# Substitutions in a minibinder against an ArsR/SmtB family transcription factor

A cysteine in a target loop, clasped by a loop and a helix of the binder, marked the site examined here. The target was an ArsR/SmtB family transcription factor from Haloferula chungangensis, and the binder was an 88-residue minibinder.

Target sequence: MSASASSPTPFKGLPLAQVLPAISSPVRCAILRELAKGESLPNVELARRLRTTPSAISKHFSVLYRQRVVSFKHGRYVIASGLLSDDRQSINFGCLLIRLNHRK

Starting binder: PPPVTKEEAAEALRGFLMLMAKNSGYPEDLDWVDDFEVQENPGQSYAEIYRIAQKARRKLIRFRAAKGGKLSDDDEEELIELLEELNQ

This is the structural model for those sequences.
Amino acid sequence: MSASASSPTPFKGLPLAQVLPAISSPVRCAILRELAKGESLPNVELARRLRTTPSAISKHFSVLYRQRVVSFKHGRYVIASGLLSDDRQSINFGCLLIRLNHRK
Amino acid sequence: PPPVTKEEAAEALRGFLMLMAKNSGYPEDLDWVDDFEVQENPGQSYAEIYRIAQKARRKLIRFRAAKGGKLSDDDEEELIELLEELNQ
């Protein structure tokens, strides 16, 4: 029927209004940095490092998931498809980008 | 009127993020704010980024004023829901 495939092209990036709640916390950004490395720290260790509670860490993951910046695959959270750069040095939300690897 | 610059859009975003961190009692190390860059994207100009960031700042300021002090964990959840209304 249509000249192209029936499914629409996926949106590249996310609206800023959707991204803001996800990235408005240093804790959530630290979680994203850990996910980009492939490391998985227990919520207790994340809570200790970031001076918050394990239940707050769980709530942070829920916010990230609700805003579609992470996905749940094979029993773990990962950065949503298409956001992490191929060189894993940034997360690109579209009009907003986080630099991940500015190691000193 | 002159177009909104990248620097103006970035400053609006930075202002919002700094206020969020301050109101939530995060550690004084705010270097993470410096890791963000703004860029134009199809459908989102610097002017739109600026407008959305400033709207978010206004919502935060009004929310803070209504609460009259430090934000509890429940207050922060309510604020996140308020910010999600920006998608409308």

All structures, and every verdict on whether a change strengthened, weakened or maintained binding, came from computation rather than measurement. Each variant was built on and compared with the reference, the best design up to that point.

In the starting model, the binder's strand paired with the target's Leu97 and Arg99, and the following loop met the target's Cys95. Binder helices 1, 3 and 4 lay against the target's helical surface.

## The strand edge and helix 4

D34N/E84R was predicted to be tolerated. In binder helix 2, Asp34 had made a backbone hydrogen bond to the target's Arg99, whereas Asn34 only grazed His102. In helix 4, Arg84 kept the hydrogen bond to the target's Gln67 but replaced a salt bridge to Arg66 with a like-charge approach. The binder's Glu81 took up that bridge, possibly compensating.

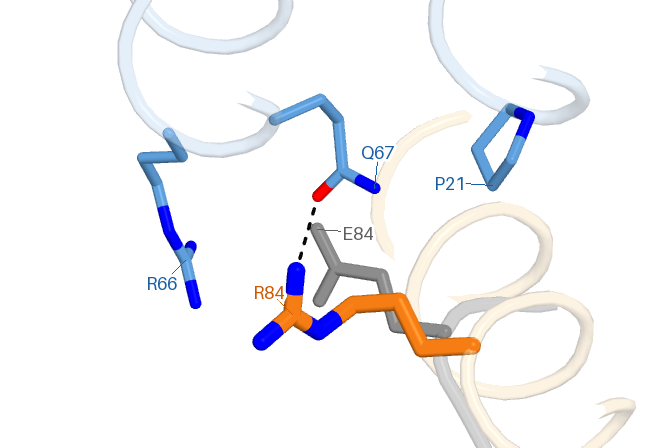
E84R beside target Pro21, Arg66 and Gln67, with the old side chain gray, the new one orange and target residues blue. The close-ups each come from a single predicted structure, whose polar contacts are dashed; the text goes by what most predictions agree on, which may be fewer bonds.

D35T/A56L came out level in the prediction. The binder's Asp35, just before the strand, had formed a salt bridge with the target's Arg33 and a hydrogen bond to His102. Thr35 kept only the backbone pairing with Arg99. In helix 3, Leu56 packed against the target's Leu20 and Pro21, which alanine had been too short to engage, so a gain may have offset a loss.

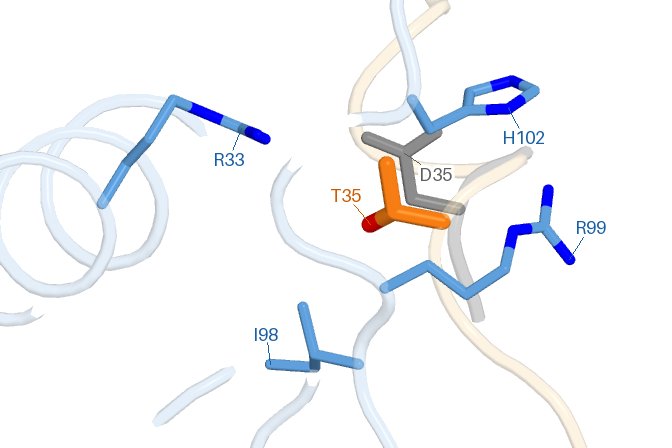
D35T with target Arg33, Ile98, Arg99 and His102.

N87D made no appreciable difference to predicted binding. Near the end of binder helix 4, Asn87 had touched the target's Ala17 and Gln18 and hydrogen-bonded to the Gln18 backbone. Aspartate, which lacks the amide donor, retained only Ala17, suggesting that the bond contributed little.

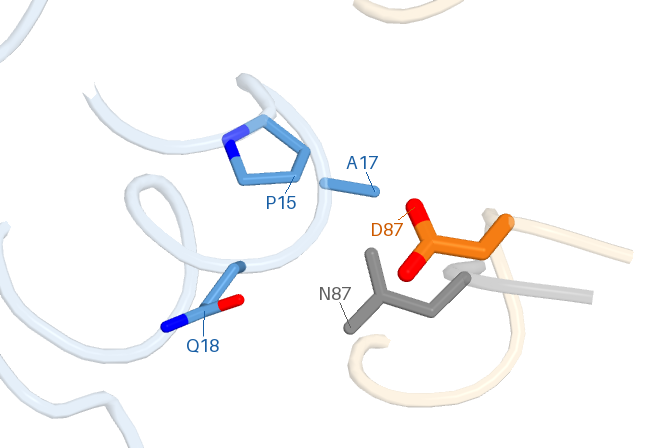
N87D with target Pro15, Ala17 and Gln18.

E37Q, in the binder's strand, was predicted to be neutral. Removing the charge ended a salt bridge with the target's Arg99, but glutamine still lay against that arginine and paired with the Leu97 backbone.

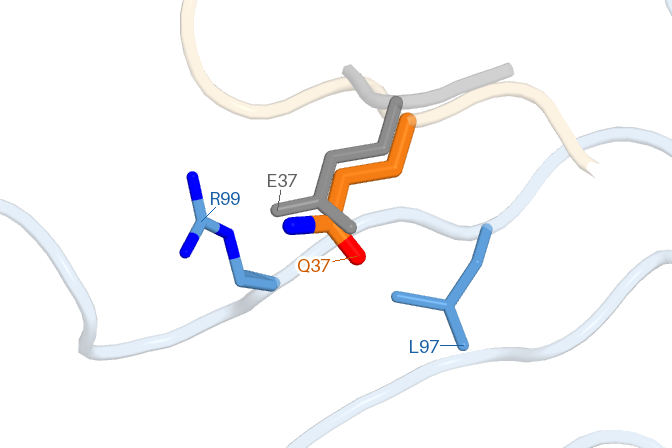
E37Q with target Leu97 and Arg99.

For E37L, the prediction was again a tie. Leucine gave up both the salt bridge and the packing with the target's Arg99, leaving the backbone pairing with Leu97. That pairing, shared by glutamate, glutamine and leucine, was probably this position's main role.

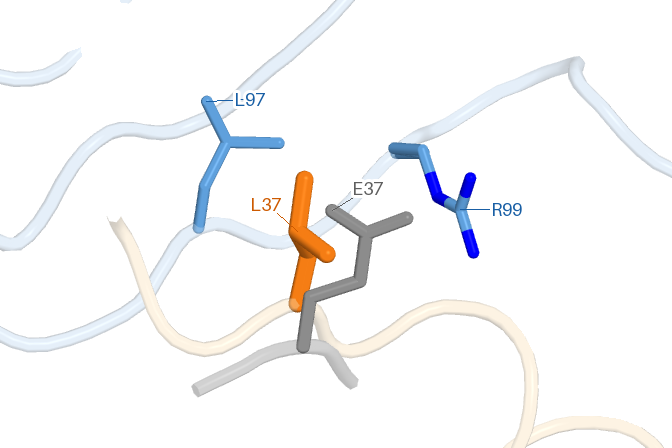
E37L with target Leu97 and Arg99.

D35V was also predicted to be tolerated. Valine could not reproduce aspartate's polar bonds to the target's Arg33 and His102, but it rested against Arg99 and His102 and preserved the backbone pairing. As with threonine, the charge appeared dispensable.

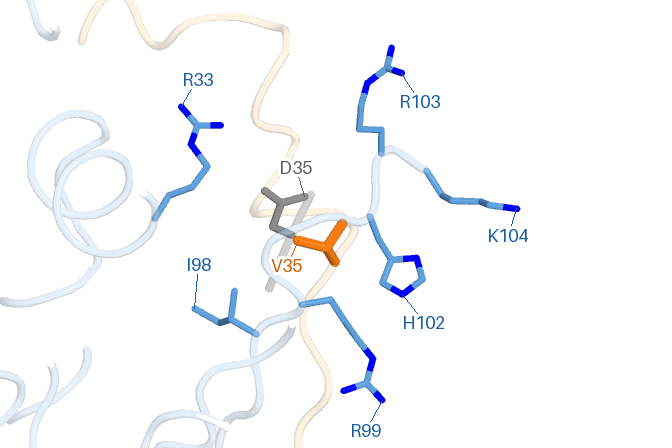
D35V with target Arg33, Arg99, His102 and their neighbours.

L86D/N87K came out behind in the prediction. At the tip of binder helix 4, Leu86 and Asn87 had both covered the target's Ala17, and neither replacement held a stable contact. Further along the helix, Ile80 lost the target's Val63 and Glu84 lost its bridge to Arg66. Charged side chains may have loosened this helix from the target, although neither substitution was tested alone.

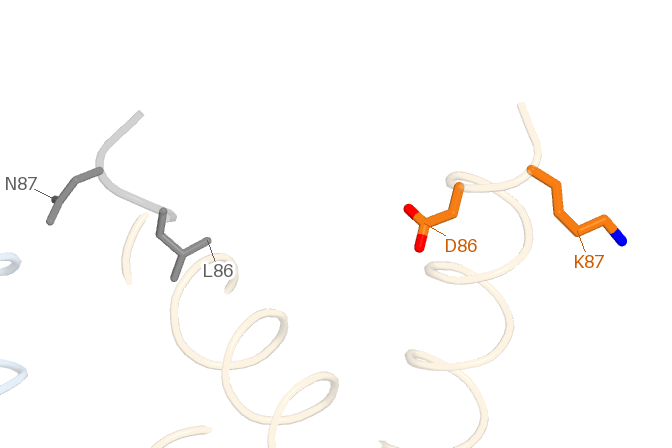
L86D/N87K, with the old binder laid onto the new pose and no target residue near enough to draw.

## Helix 1 and the central nonpolar surface

A21Y came out ahead in the prediction and became the reference. Ala21, in binder helix 1, had made no lasting contact. Tyrosine lay across the target's Ser24, Ser25 and Pro26 and hydrogen-bonded to the Ile23 backbone. Its broad ring and polar tip probably suited this stretch of small side chains and accessible backbone.

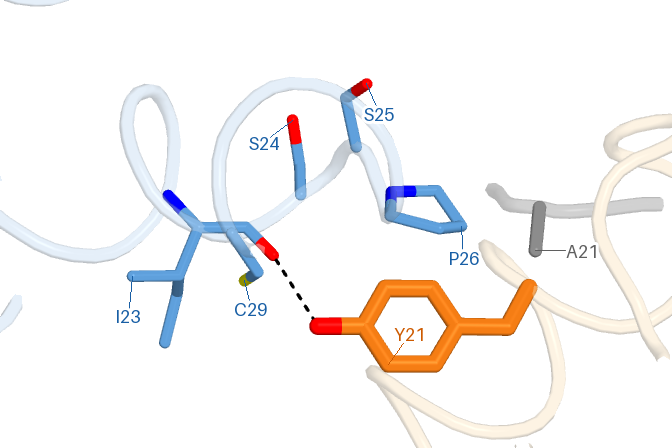
A21Y with target Ile23, Ser24, Ser25, Pro26 and Cys29.

L17F/V38A was predicted to be severely damaging. The binder's Leu17, in helix 1, had packed against the target's Ile23, while Val38, in the strand, had brushed Cys95 and Leu96. Both new residues lost contact, the binder shifted position, and its Tyr21 left the target's Ser24 and Ser25. A bulky ring may have fitted poorly, or alanine may have undermined the strand, but the two effects could not be separated.

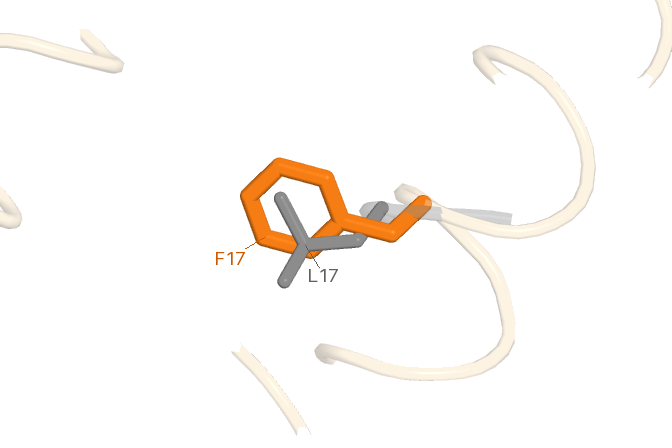
L17F, with the old binder laid onto the new pose and no target residue near enough to draw.

With L17M/N41I, predicted binding held steady, and the A21Y design remained the reference. Met17 also lost the target's Ile23, so that loss alone seemed insufficient to explain the previous result. In the binder's loop, Ile41 surrendered asparagine's hydrogen bond to the target's Lys12 backbone but packed against Cys95 as well as Gly94.

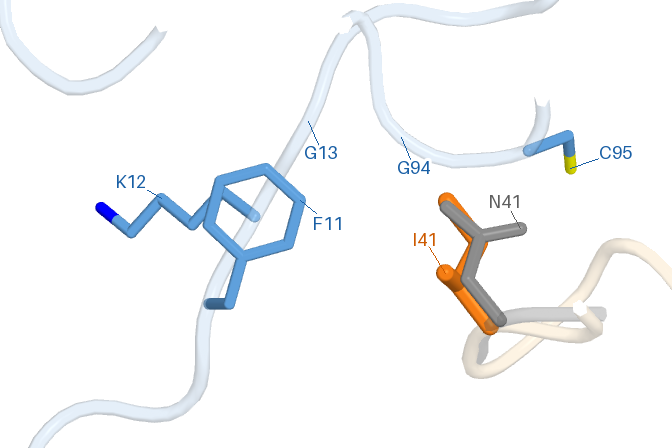
N41I with target Lys12, Gly94, Cys95 and nearby residues.

F36Y was predicted to be tolerated. Phe36, in the binder's strand, had packed against the target's Ile23, Leu96 and Ile98. Tyrosine lost Ile23 but kept the two strand residues, suggesting that either aromatic ring could cover this nonpolar patch.

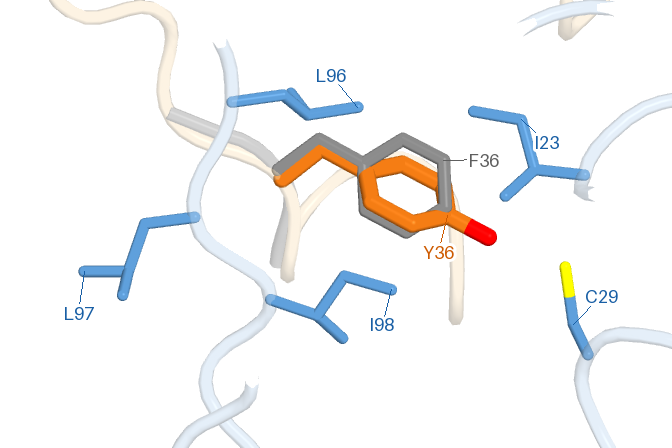
F36Y with target Ile23, Cys29, Leu96, Leu97 and Ile98.

## The surface around Pro21

A56T/L83V fell behind the reference in the prediction. Thr56, in binder helix 3, made firmer contact with the target's Leu20 than alanine had. In helix 4, Val83 scarcely reached the target's Pro21, against which leucine had packed, and Glu84 lost Pro21 too, although Ile80 gained it. Shortening residue 83 was a plausible cause, but so was placing threonine, polar and a poor helix former, beside a leucine.

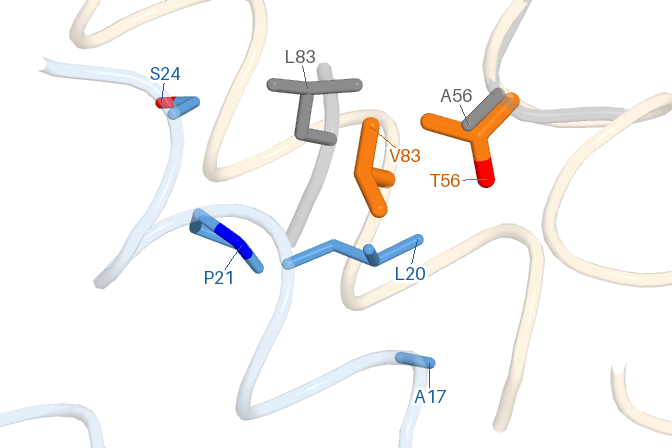
A56T/L83V with target Ala17, Leu20, Pro21 and Ser24.

W32E/E84M was predicted to be advantageous and became the reference, carrying A21Y with it. In binder helix 2, Trp32 had packed against the target's Cys29, Ala30 and Arg33, whereas Glu32 only skimmed Arg33 and Lys104. In helix 4, Met84 exchanged glutamate's polar bonds for packing across the target's Pro21, Val63, Arg66 and Gln67, while Glu81 bridged to Arg66.

The flexible, nonpolar methionine may have fitted this patch better, and Glu32 may have suited its basic surroundings. Neither could be credited individually. The Glu81 bridge had also appeared in D34N/E84R without a net gain.

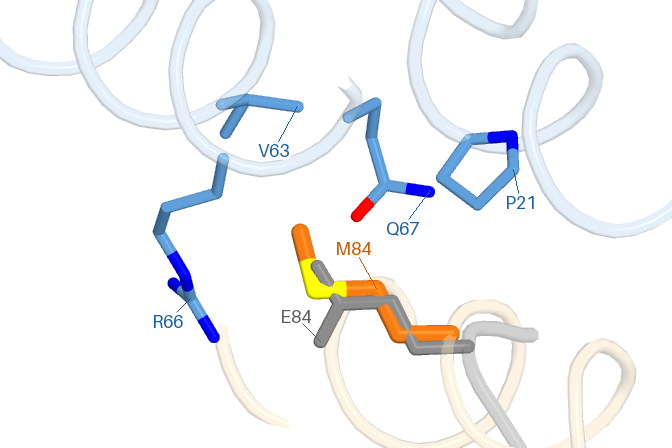
E84M with target Pro21, Val63, Arg66 and Gln67.

## The Cys95 loop and flanking helices

Q39N/R57K came out even in the prediction. In the binder's loop, Asn39 preserved glutamine's hydrogen bonds to the target's Asn92 and to the Gly94 and Cys95 backbone. Its packing moved from Gly94 and Cys95 to Cys95 and Leu96. Neither arginine nor lysine at position 57, in helix 3, held a contact with the target.

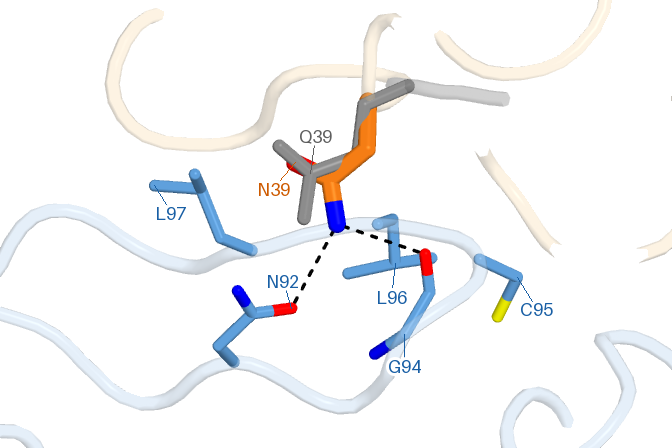
Q39N, from the double variant, with target Asn92, Gly94, Cys95, Leu96 and Leu97.

Q39N alone was likewise predicted to be neutral. The same hydrogen bonds to the target's Asn92, Gly94 and Cys95 persisted, implying that the shorter amide could do the same job and that R57K had mattered little.

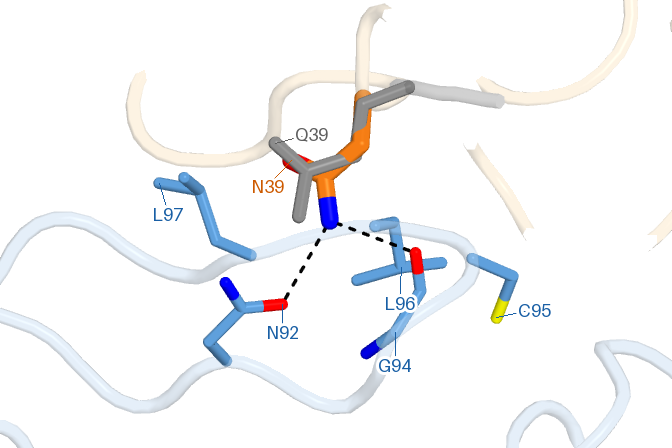
Q39N alone with target Asn92, Gly94, Cys95, Leu96 and Leu97.

L13K was predicted to be damaging. Lys13, in binder helix 1, still packed against the target's Leu96 as leucine had, and the only contact lost was a distant one, between the binder's Met84 and the target's Val63. The contacts therefore explained little. Holding a charge against a nonpolar surface may have carried the cost.

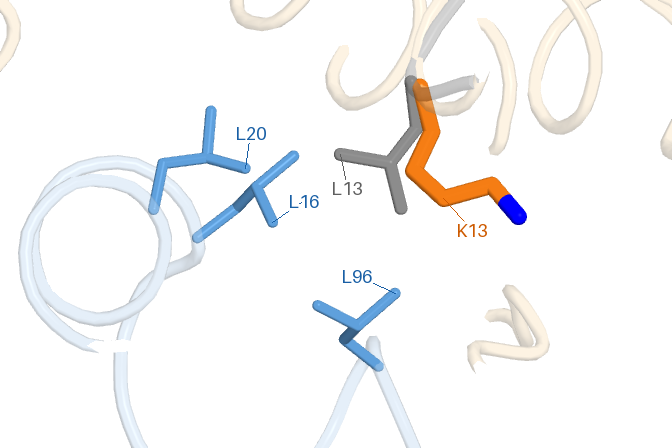
L13K with target Leu16, Leu20 and Leu96.

E76Q left the prediction essentially unchanged. Neither glutamate nor glutamine at this position in binder helix 4 engaged the target consistently, which probably made the charge unimportant.

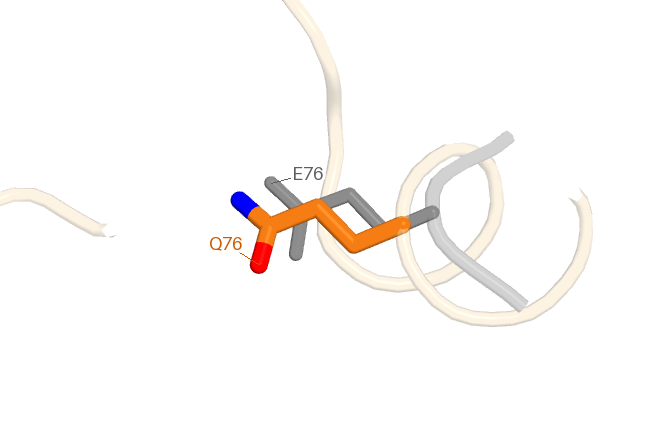
E76Q, with no target residue near enough to draw.

## The complex as a whole

The best design overall was A21Y/W32E/E84M. It came out ahead of the starting binder in the prediction, and its interface was modelled with confidence.

Final binder: PPPVTKEEAAEALRGFLMLMYKNSGYPEDLDEVDDFEVQENPGQSYAEIYRIAQKARRKLIRFRAAKGGKLSDDDEEELIELLMELNQ

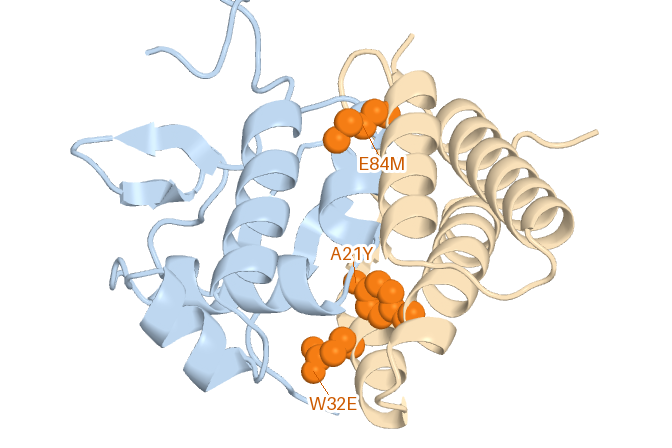
The final complex, with the target pale blue, the binder pale orange and side chains that differ from the start as orange spheres.

## What the target favored

The predictions favored nonpolar coverage of the target's hydrophobic surface. Binder Leu13 and an aromatic residue at 36 covered the target's Leu96, while Leu83, Met84 and Leu86 covered Pro21, Val63 and Ala17. The only substitution predicted to help on its own was tyrosine at 21, lying across the target's Ser24 to Pro26. Methionine at 84 was favored in combination with glutamate at 32.

Along the target's strand, backbone pairing from binder positions 35 and 37 appeared to matter more than their salt bridges, and uncharged residues were accepted at both. An amide of either length at 39 served the target's Asn92 and the Cys95 loop. Binder Phe16, Ile49 and Ile52 also packed against the target but were not varied.

The predictions argued against lysine at 13, against the charged pair L86D/N87K, against A56T/L83V and, most strongly, against L17F/V38A. Each of these altered a nonpolar side chain that faced the target, whereas removing a salt bridge at the rim was repeatedly predicted to be tolerated.